# Nanobody mutations against a bacterial plasmid stabilization protein

A tyrosine near the N terminus of the target, a bacterial plasmid stabilization protein, marked the site, lying between a short strand and a helical surface of hydrophobic and charged residues.

Target sequence: MKLLYGKRFSKDLDAIRHEAKVKKHLLELIEQIKKTDSVANLKGVRKIEGYQNYFRIKVGNYRLGIKLTKKKIELIRFLHRKEIYRRFP

Starting nanobody: EVQLVESGGGLVQPGGSLRLSCAASIFSVYFSTMSWVRQAPGKGLEWIGRILFDGNIKYNPSLKSLVTISRDNSKNTLYLQMNSLRAEDTATYYCAKDDYYDSDVEDGLPSIERWGQGTTVTVSS

Folding the sequences together gives this model.
């Protein structure tokens, strides 16, 4: 599974630069995503209502917003749970 | 605003070694994809290598035997260790933060948006 991200995801990581434990959990999740055949079946995954191929995944109090395409997983946002539905997709 | 500061450059003899540093502020080196790039006098930019936010490191194959990239989270600093230096390694060395990543294009120059002022290495007898 191929991985990509852009400026929005990168800036979200900048904002949580002090959250070492959150980073560890996010990296563990990314490794799971790389190894799975079906991201939708991972724990804490929800499809974003009204959008095709958009999901969010729970990481503690944070949410990883992703888009699945045929060959790629796009990391779009990494935001606090109170912000994700307002600011993602 | 200054986000990246390279240091450690200077004059070194052929065959010598040098370690360059890149101190970051405002963002975490440990939580970022970072690159080293150099520019020899009168030449274009040459990508040296990249450490991904997940810790994986990729090197320019032509330089892989001469360089080692590392980082120190407690100092928020990226390092470039260079060994067996030659006159052709004379260049200004830059670190950069890459805000974009595509696993199909792991080699090559980062986005120009975020990089430092550079530190100059001169390899001469």
């Amino acid at each position: 599974m191929k991985l990509l991200y852009g400026k929005r995801f990168s800036k979200d990581l900048d904002a949580i630069r002090h959250e070492a434990k959150v980073k560890k959990h996010l990296l563990e999740l990314i490794e799971q995503i790389k190894k799975t055949d079906s991201v939708a079946n991972l724990k804490g995954v929800r499809k974003i209502e009204g959008y095709q191929n958009y999901f969010r995944i729970k990481v503690g109090n944070y949410r990883l917003g992703i888009k699945l395409t045929k060959k790629k997983i796009e990391l779009i946002r990494f935001l606090h749970r109170k912000e994700i539905y307002r600011r993602f997709p | 605003e200054v986000q990246l500061v390279e240091s450690g450059g200077g004059l070194v003899q052929p065959g010598g070694s040098l370690r360059l540093s890149c101190a970051a502020s405002i963002f975490s080196v440990y939580f970022s994809t970072m690159s080293w790039v150099r520019q020899a006098p009168g030449k274009g930019l040459e990508w040296i290598g990249r450490i991904l936010f997940d810790g994986n490191i990729k090197y320019n194959p032509s330089l892989k035997s001469l360089v080692t990239i590392s980082r120190d989270n407690s100092k928020n600093t990226l390092y470039l260790q260079m060994n067996s230096l030659r006159a052709e390694d004379t260049a200004t060395y830059y670190c950069a933060k890459d805000d974009y990543y595509d696993s199909d294009v792991e080699d090559g120059l980062p986005s120009i948006e975020r990089w430092g002022q550079g530190t100059t290495v001169t390899v001469s007898s």

All structures and binding effects here were inferred by computation, not observed. Numbering ran sequentially along each chain, not by an antibody scheme.

That tyrosine, Tyr5, met all three binder loops, through Thr33 in CDR1, Phe53 in CDR2 and Tyr101 in CDR3. Each candidate was compared with the parent sequence, the best design up to that point.

## 1. Arg114Glu

Arg114Glu reversed a CDR3 charge that had paired with target Asp14. Predicted affinity was about unchanged, and the parent sequence was kept. Glu114 made no lasting contact, suggesting that the salt bridge was dispensable.

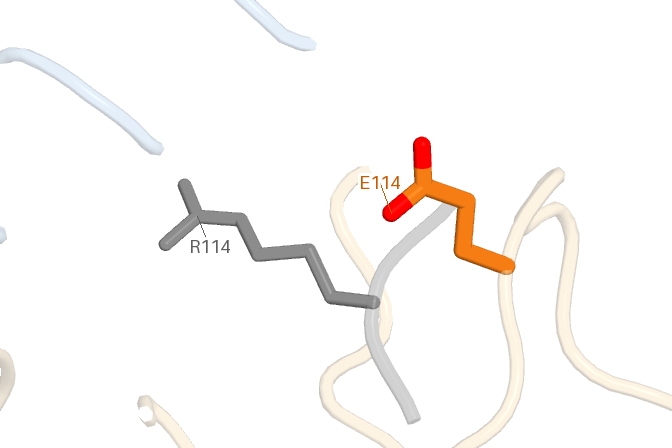
Arg114Glu, with the old binder overlaid on the new pose, the old side chain gray and the new orange; target residues, otherwise blue, were too distant to draw. Here and below, any dashes link polar atoms that lie close in one sampled model; the text counts only contacts that most of the models share.

## 2. Phe31Glu and Asp99Thr

In CDR1, Phe31 had rested against target Leu13, Ile16 and Lys23; in CDR3, Asp99 had hydrogen-bonded to target Lys7 and Ser10. Carrying Phe31Glu and Asp99Thr, the candidate was predicted to bind far less readily. It could not be placed reliably. A carboxylate on a hydrophobic patch was a plausible cause, though neither mutation was isolated.

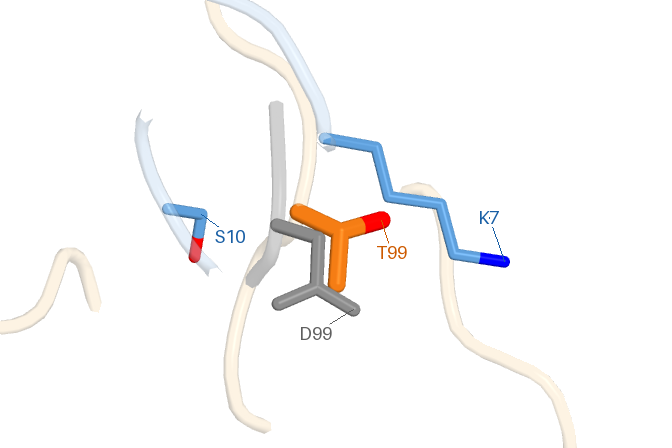
Asp99Thr beside target Lys7 and Ser10.

## 3. Phe53Arg

Phe53Arg replaced the CDR2 ring lying against target Tyr5, Leu27 and Ile30. Binding dropped sharply, per the model. No dependable pose emerged, probably because this largely nonpolar pocket could not accommodate a charge.

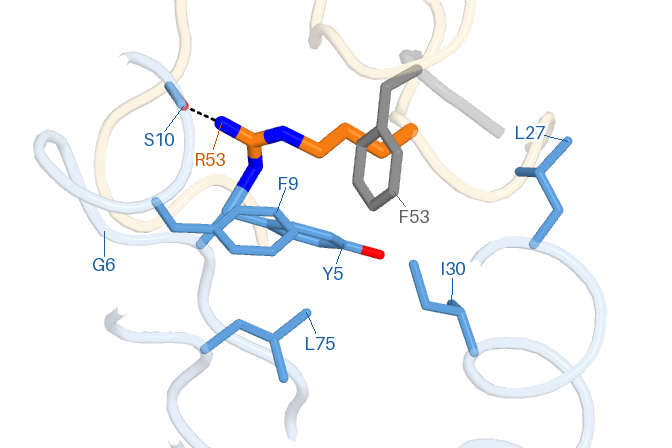
Phe53Arg among target Tyr5, Phe9, Leu27 and Ile30.

## 4. Phe31Met and Phe53Trp

Phe31Met and Phe53Trp changed the rings covering the target's Leu13 and Leu27 patches, respectively. The computed outcome was an improvement, and this candidate became the parent sequence.

Met31 kept the old contacts and added target Arg17. Trp53 hydrogen-bonded to target Tyr5 and reached Phe9, Leu13, Lys23 and Leu26. Broader packing may have outweighed the loss of salt bridges from binder Asp54 and Lys97, but the credit belonged to the pair.

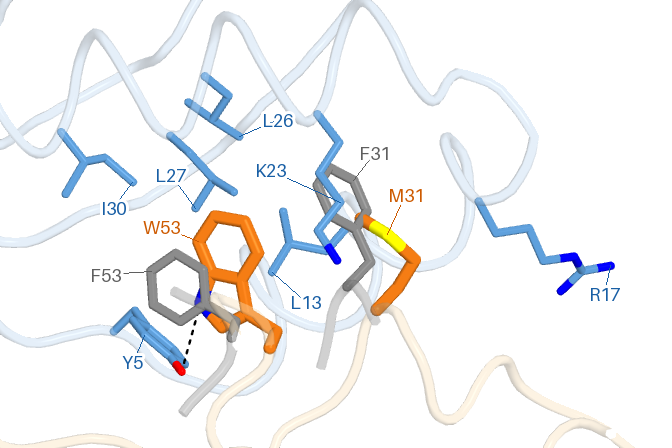
Phe31Met and Phe53Trp against target Tyr5, Leu13, Arg17, Lys23, Leu26, Leu27 and Ile30.

## 5. Asp102Trp

Asp102 in CDR3 had paired with target Lys2 and leaned on Leu4. With Asp102Trp, the candidate ranked far below the parent sequence in predicted binding. Trp102 kept only the Leu4 contact, and binder Trp53 lost its hydrogen bond to target Tyr5, suggesting that bulk here disturbed the wider fit.

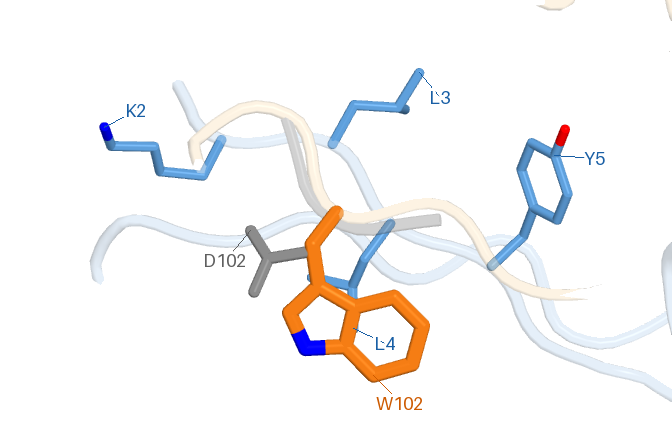
Asp102Trp along target Lys2 to Tyr5.

## 6. Met31Ser

Met31Ser shortened the CDR1 side chain touching target Leu13, Ile16, Arg17 and Lys23. Once it was in the sequence, expected affinity was lower. Ser31 only grazed the patch, apparently too small and polar to cover it.

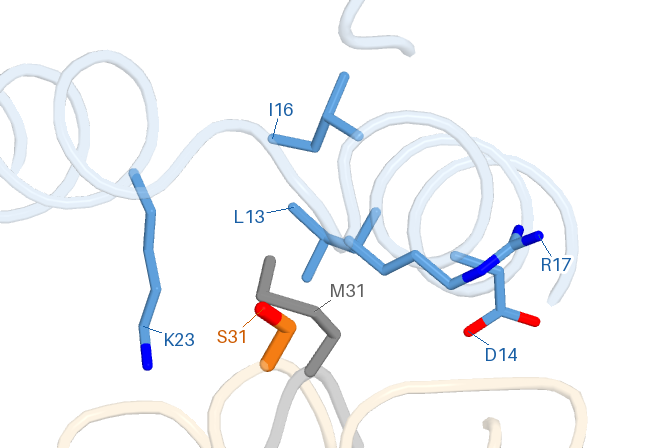
Met31Ser near target Leu13, Ile16, Arg17 and Lys23.

## 7. Phe27Tyr

Phe27Tyr added a hydroxyl to a CDR1 ring that had just brushed target Asp14. The modelled candidate bound less readily. Tyr27 sat more fully against Asp14, while binder Ser28 lost its backbone hydrogen bond to that residue. Mixed gains and losses elsewhere left no clear explanation.

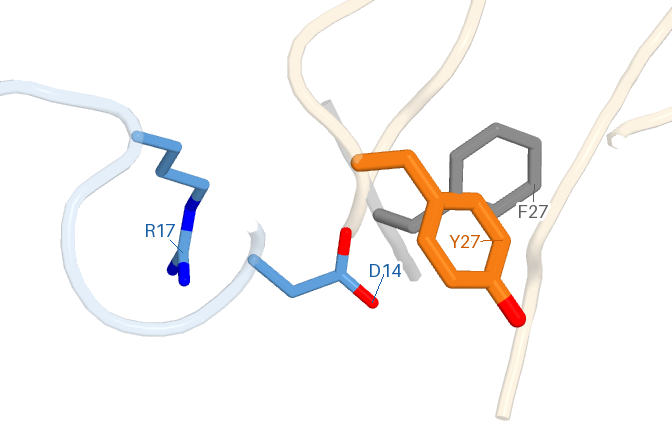
Phe27Tyr beside target Asp14 and Arg17.

## 8. Asp102Ser

Asp102Ser removed the CDR3 acid that had bridged to target Lys2 and touched Leu4. Binding rose substantially, per the model, and the mutation joined Met31 and Trp53 in the parent sequence.

Ser102 only skimmed the target strand. Binder Ile26 regained a backbone hydrogen bond to target Arg17, and Met31 moved from target Leu13 and Ile16 toward Leu26. A small, neutral residue may have let the loops settle better, even at the cost of a salt bridge.

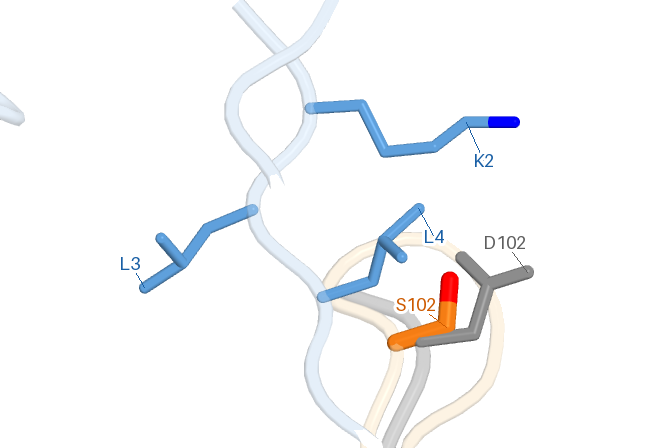
Asp102Ser along target Lys2, Leu3 and Leu4.

## 9. Lys97Asn and Asp99Glu

In CDR3, Lys97 had bonded to target Ser10 and Asp14, and Asp99 to target Lys7 and Ser10. Lys97Asn and Asp99Glu were made together, and the computed outcome was a large decline.

The pose shifted, and Asn97 held no stable contact. Glu99 gained salt bridges to target Lys7 and Lys11 but lost the backbone bond to Lys7. The original geometry seemed to matter more than new charge pairs.

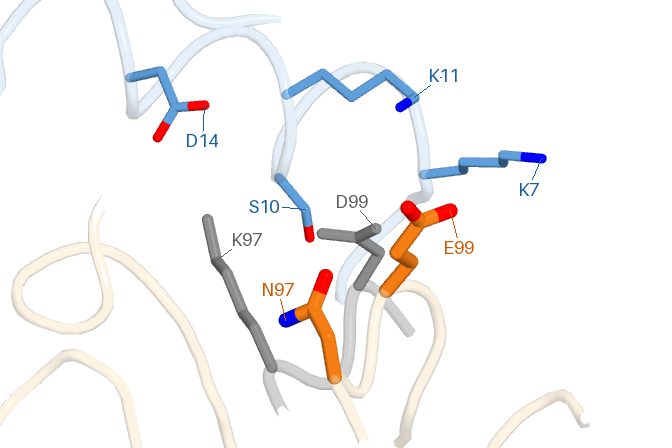
Lys97Asn and Asp99Glu facing target Lys7, Ser10, Lys11 and Asp14.

## 10. Thr33Trp and Ser102Trp

Thr33 in CDR1 had hydrogen-bonded to target Tyr5, while binder Ser102 lay lightly on the strand. With Thr33Trp and Ser102Trp, predicted binding fell far below that of the parent sequence.

Trp33 traded its hydrogen bond for packing against target Tyr5, Ser10 and Leu13; Trp102 met target Lys2, Leu4 and Lys72. CDR1 contacts rearranged, suggesting that the added bulk compromised the fit.

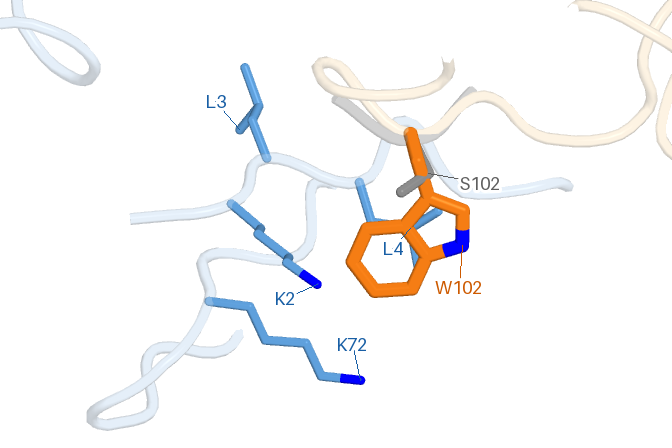
Ser102Trp near target Lys2, Leu3, Leu4 and Lys72.

## 11. Tyr30Ile and Ser103Val

Tyr30 in CDR1 had held target Lys23, and Ser103 in CDR3 had bonded to the target's Leu3 backbone through both main chain and hydroxyl. Once Tyr30Ile and Ser103Val were in, expected affinity was much lower. The pose became uncertain. Losing the serine hydroxyl may have loosened the strand pairing, although either mutation could have been responsible.

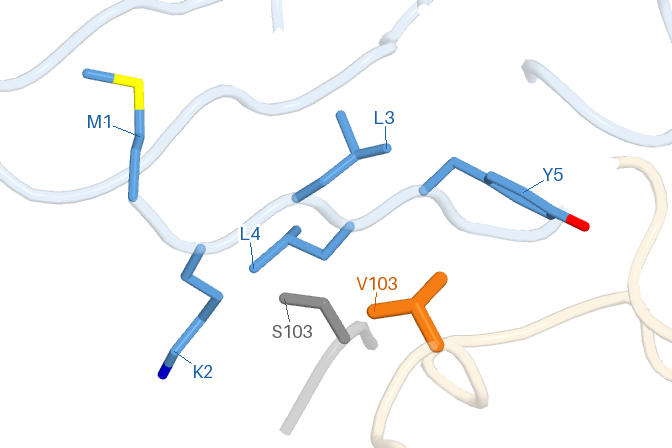
Ser103Val, overlaid on the earlier pose, beside target Met1 to Tyr5.

## 12. Asp54Ala

Asp54Ala removed a CDR2 charge that had paired with target Lys34 while lying near the like-charged Glu31. The candidate was predicted to bind much less readily. Ala54 scarcely reached Glu31, and the lost attraction apparently outweighed any relief from repulsion.

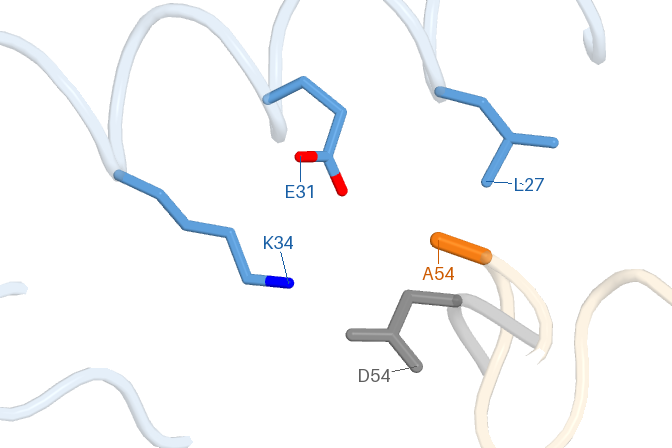
Asp54Ala near target Leu27, Glu31 and Lys34.

## 13. Phe27Asp

Phe27Asp replaced the CDR1 ring that now rested on target Asp14. Modelled binding dropped steeply. Asp27 stayed against Asp14, so repulsion between the acids was a likely cause. Taken with Phe27Tyr, this suggested a preference for a nonpolar side chain.

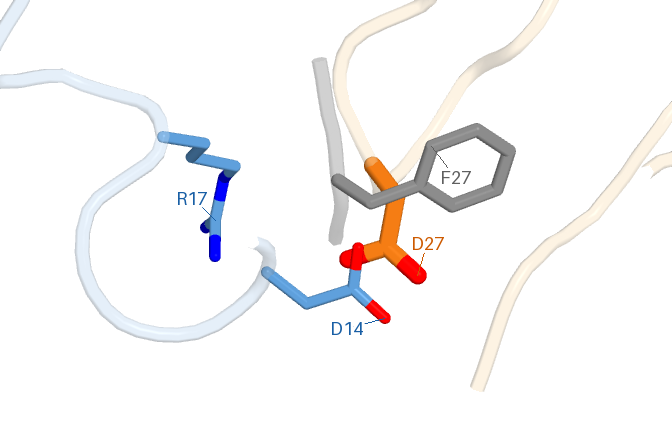
Phe27Asp beside target Asp14 and Arg17.

## 14. Tyr100Ile and Ser102Arg

In CDR3, Tyr100 had covered target Gly6 and Lys7, and Ser102 had grazed the strand. For Tyr100Ile with Ser102Arg, the predicted outcome was a severe decline. No reliable complex was found. Loss of the ring, or a long cation near target Lys2, could have contributed.

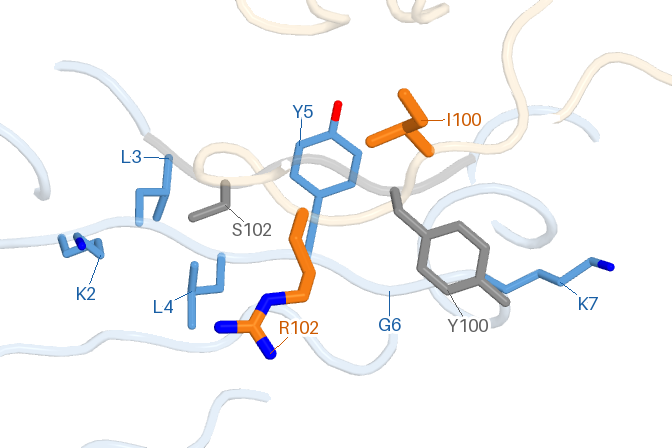
Tyr100Ile and Ser102Arg along target Lys2 to Lys7.

## 15. Tyr101Trp

Tyr101 in CDR3 had lain against target Leu3 and Tyr5, pairing with the latter's backbone. With Tyr101Trp, the candidate was predicted to rank far below the parent sequence. Trp101 kept these interactions, and only binder Arg114's contact with target Lys11 disappeared. The contacts did not explain so large a loss.

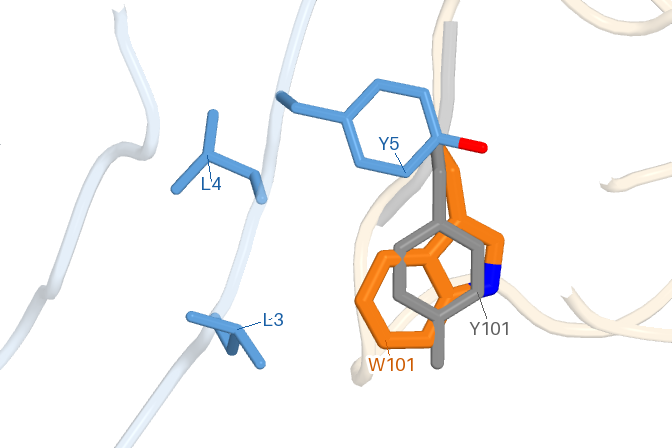
Tyr101Trp against target Leu3, Leu4 and Tyr5.

## 16. Trp53Phe and Ser102Val

Binder Trp53 had contacted target Leu3, Tyr5, Leu27 and Ile30, while Ser102 skimmed the strand. With Trp53Phe and Ser102Val in place, computed affinity was much lower. Phe53 no longer reached Leu3, and Val102 pressed on target Lys2. A less filled pocket and crowding at the strand were both plausible.

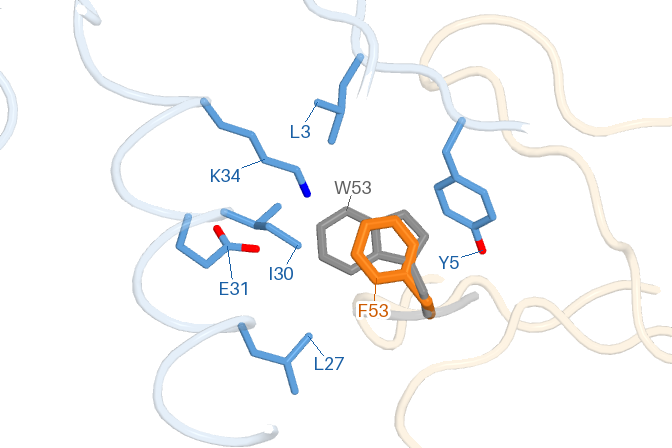
Trp53Phe among target Leu3, Tyr5, Leu27 and Ile30.

## 17. Ile26Gly and Ser102Asp

Ile26 in CDR1 had made a backbone hydrogen bond to target Arg17; binder Ser102 had made only glancing contacts. Carrying Ile26Gly and Ser102Asp, the candidate bound far less readily in the model.

Gly26 lost steady contact, and Asp102 recovered the salt bridge to target Lys2. The result agreed with the earlier preference for serine, although glycine's flexibility may have added to the cost.

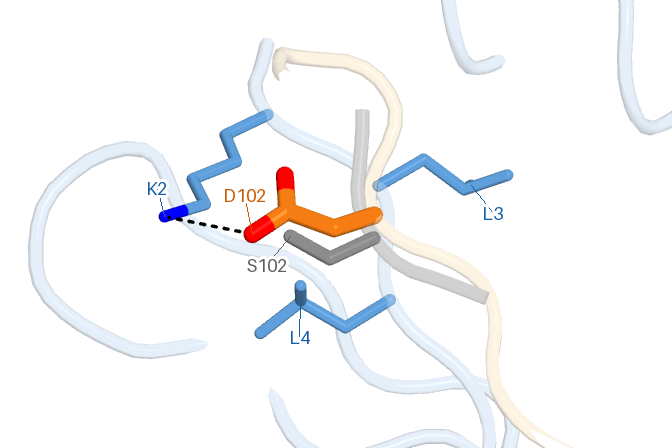
Ser102Asp beside target Lys2, Leu3 and Leu4.

## The best design and what the target favored

Candidate 8, carrying Phe31Met, Phe53Trp and Asp102Ser, was the best overall and was predicted to bind far better than the start, with a confidently modelled interface.

Final sequence: EVQLVESGGGLVQPGGSLRLSCAASIFSVYMSTMSWVRQAPGKGLEWIGRILWDGNIKYNPSLKSLVTISRDNSKNTLYLQMNSLRAEDTATYYCAKDDYYSSDVEDGLPSIERWGQGTTVTVSS

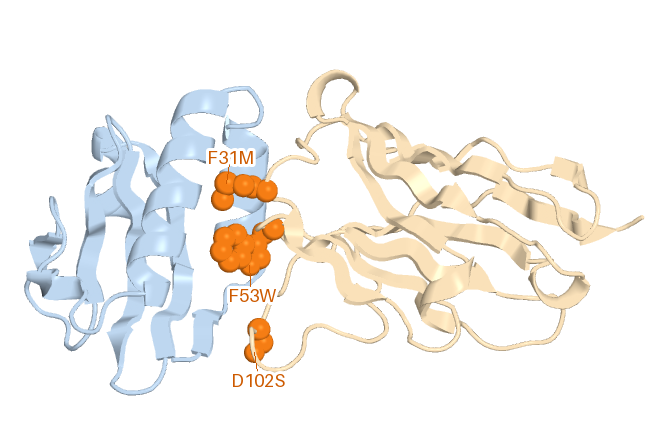
The final complex, with the target pale blue, the binder pale orange and the side chains changed from the start as orange spheres.

The predictions favored hydrophobic cover for the target's helical surface, best supplied by binder Met31 and Trp53 together, flanked by Phe27 and by Asp54 opposite target Lys34. They also favored keeping the backbone pairing of binder Asp99, Tyr101 and Ser103 with target Lys7, Tyr5 and Leu3. Within that stretch, position 102 did best as a small, neutral serine.

The substitutions to avoid were arginine at binder position 53, serine at 31, an acid or tyrosine at 27, alanine at 54, and tryptophan at 101 or 102. Salt bridges differed in predicted value: binder Asp54's appeared important in the final design, Arg114's seemed dispensable in the starting one, and Asp102's was worth trading for serine.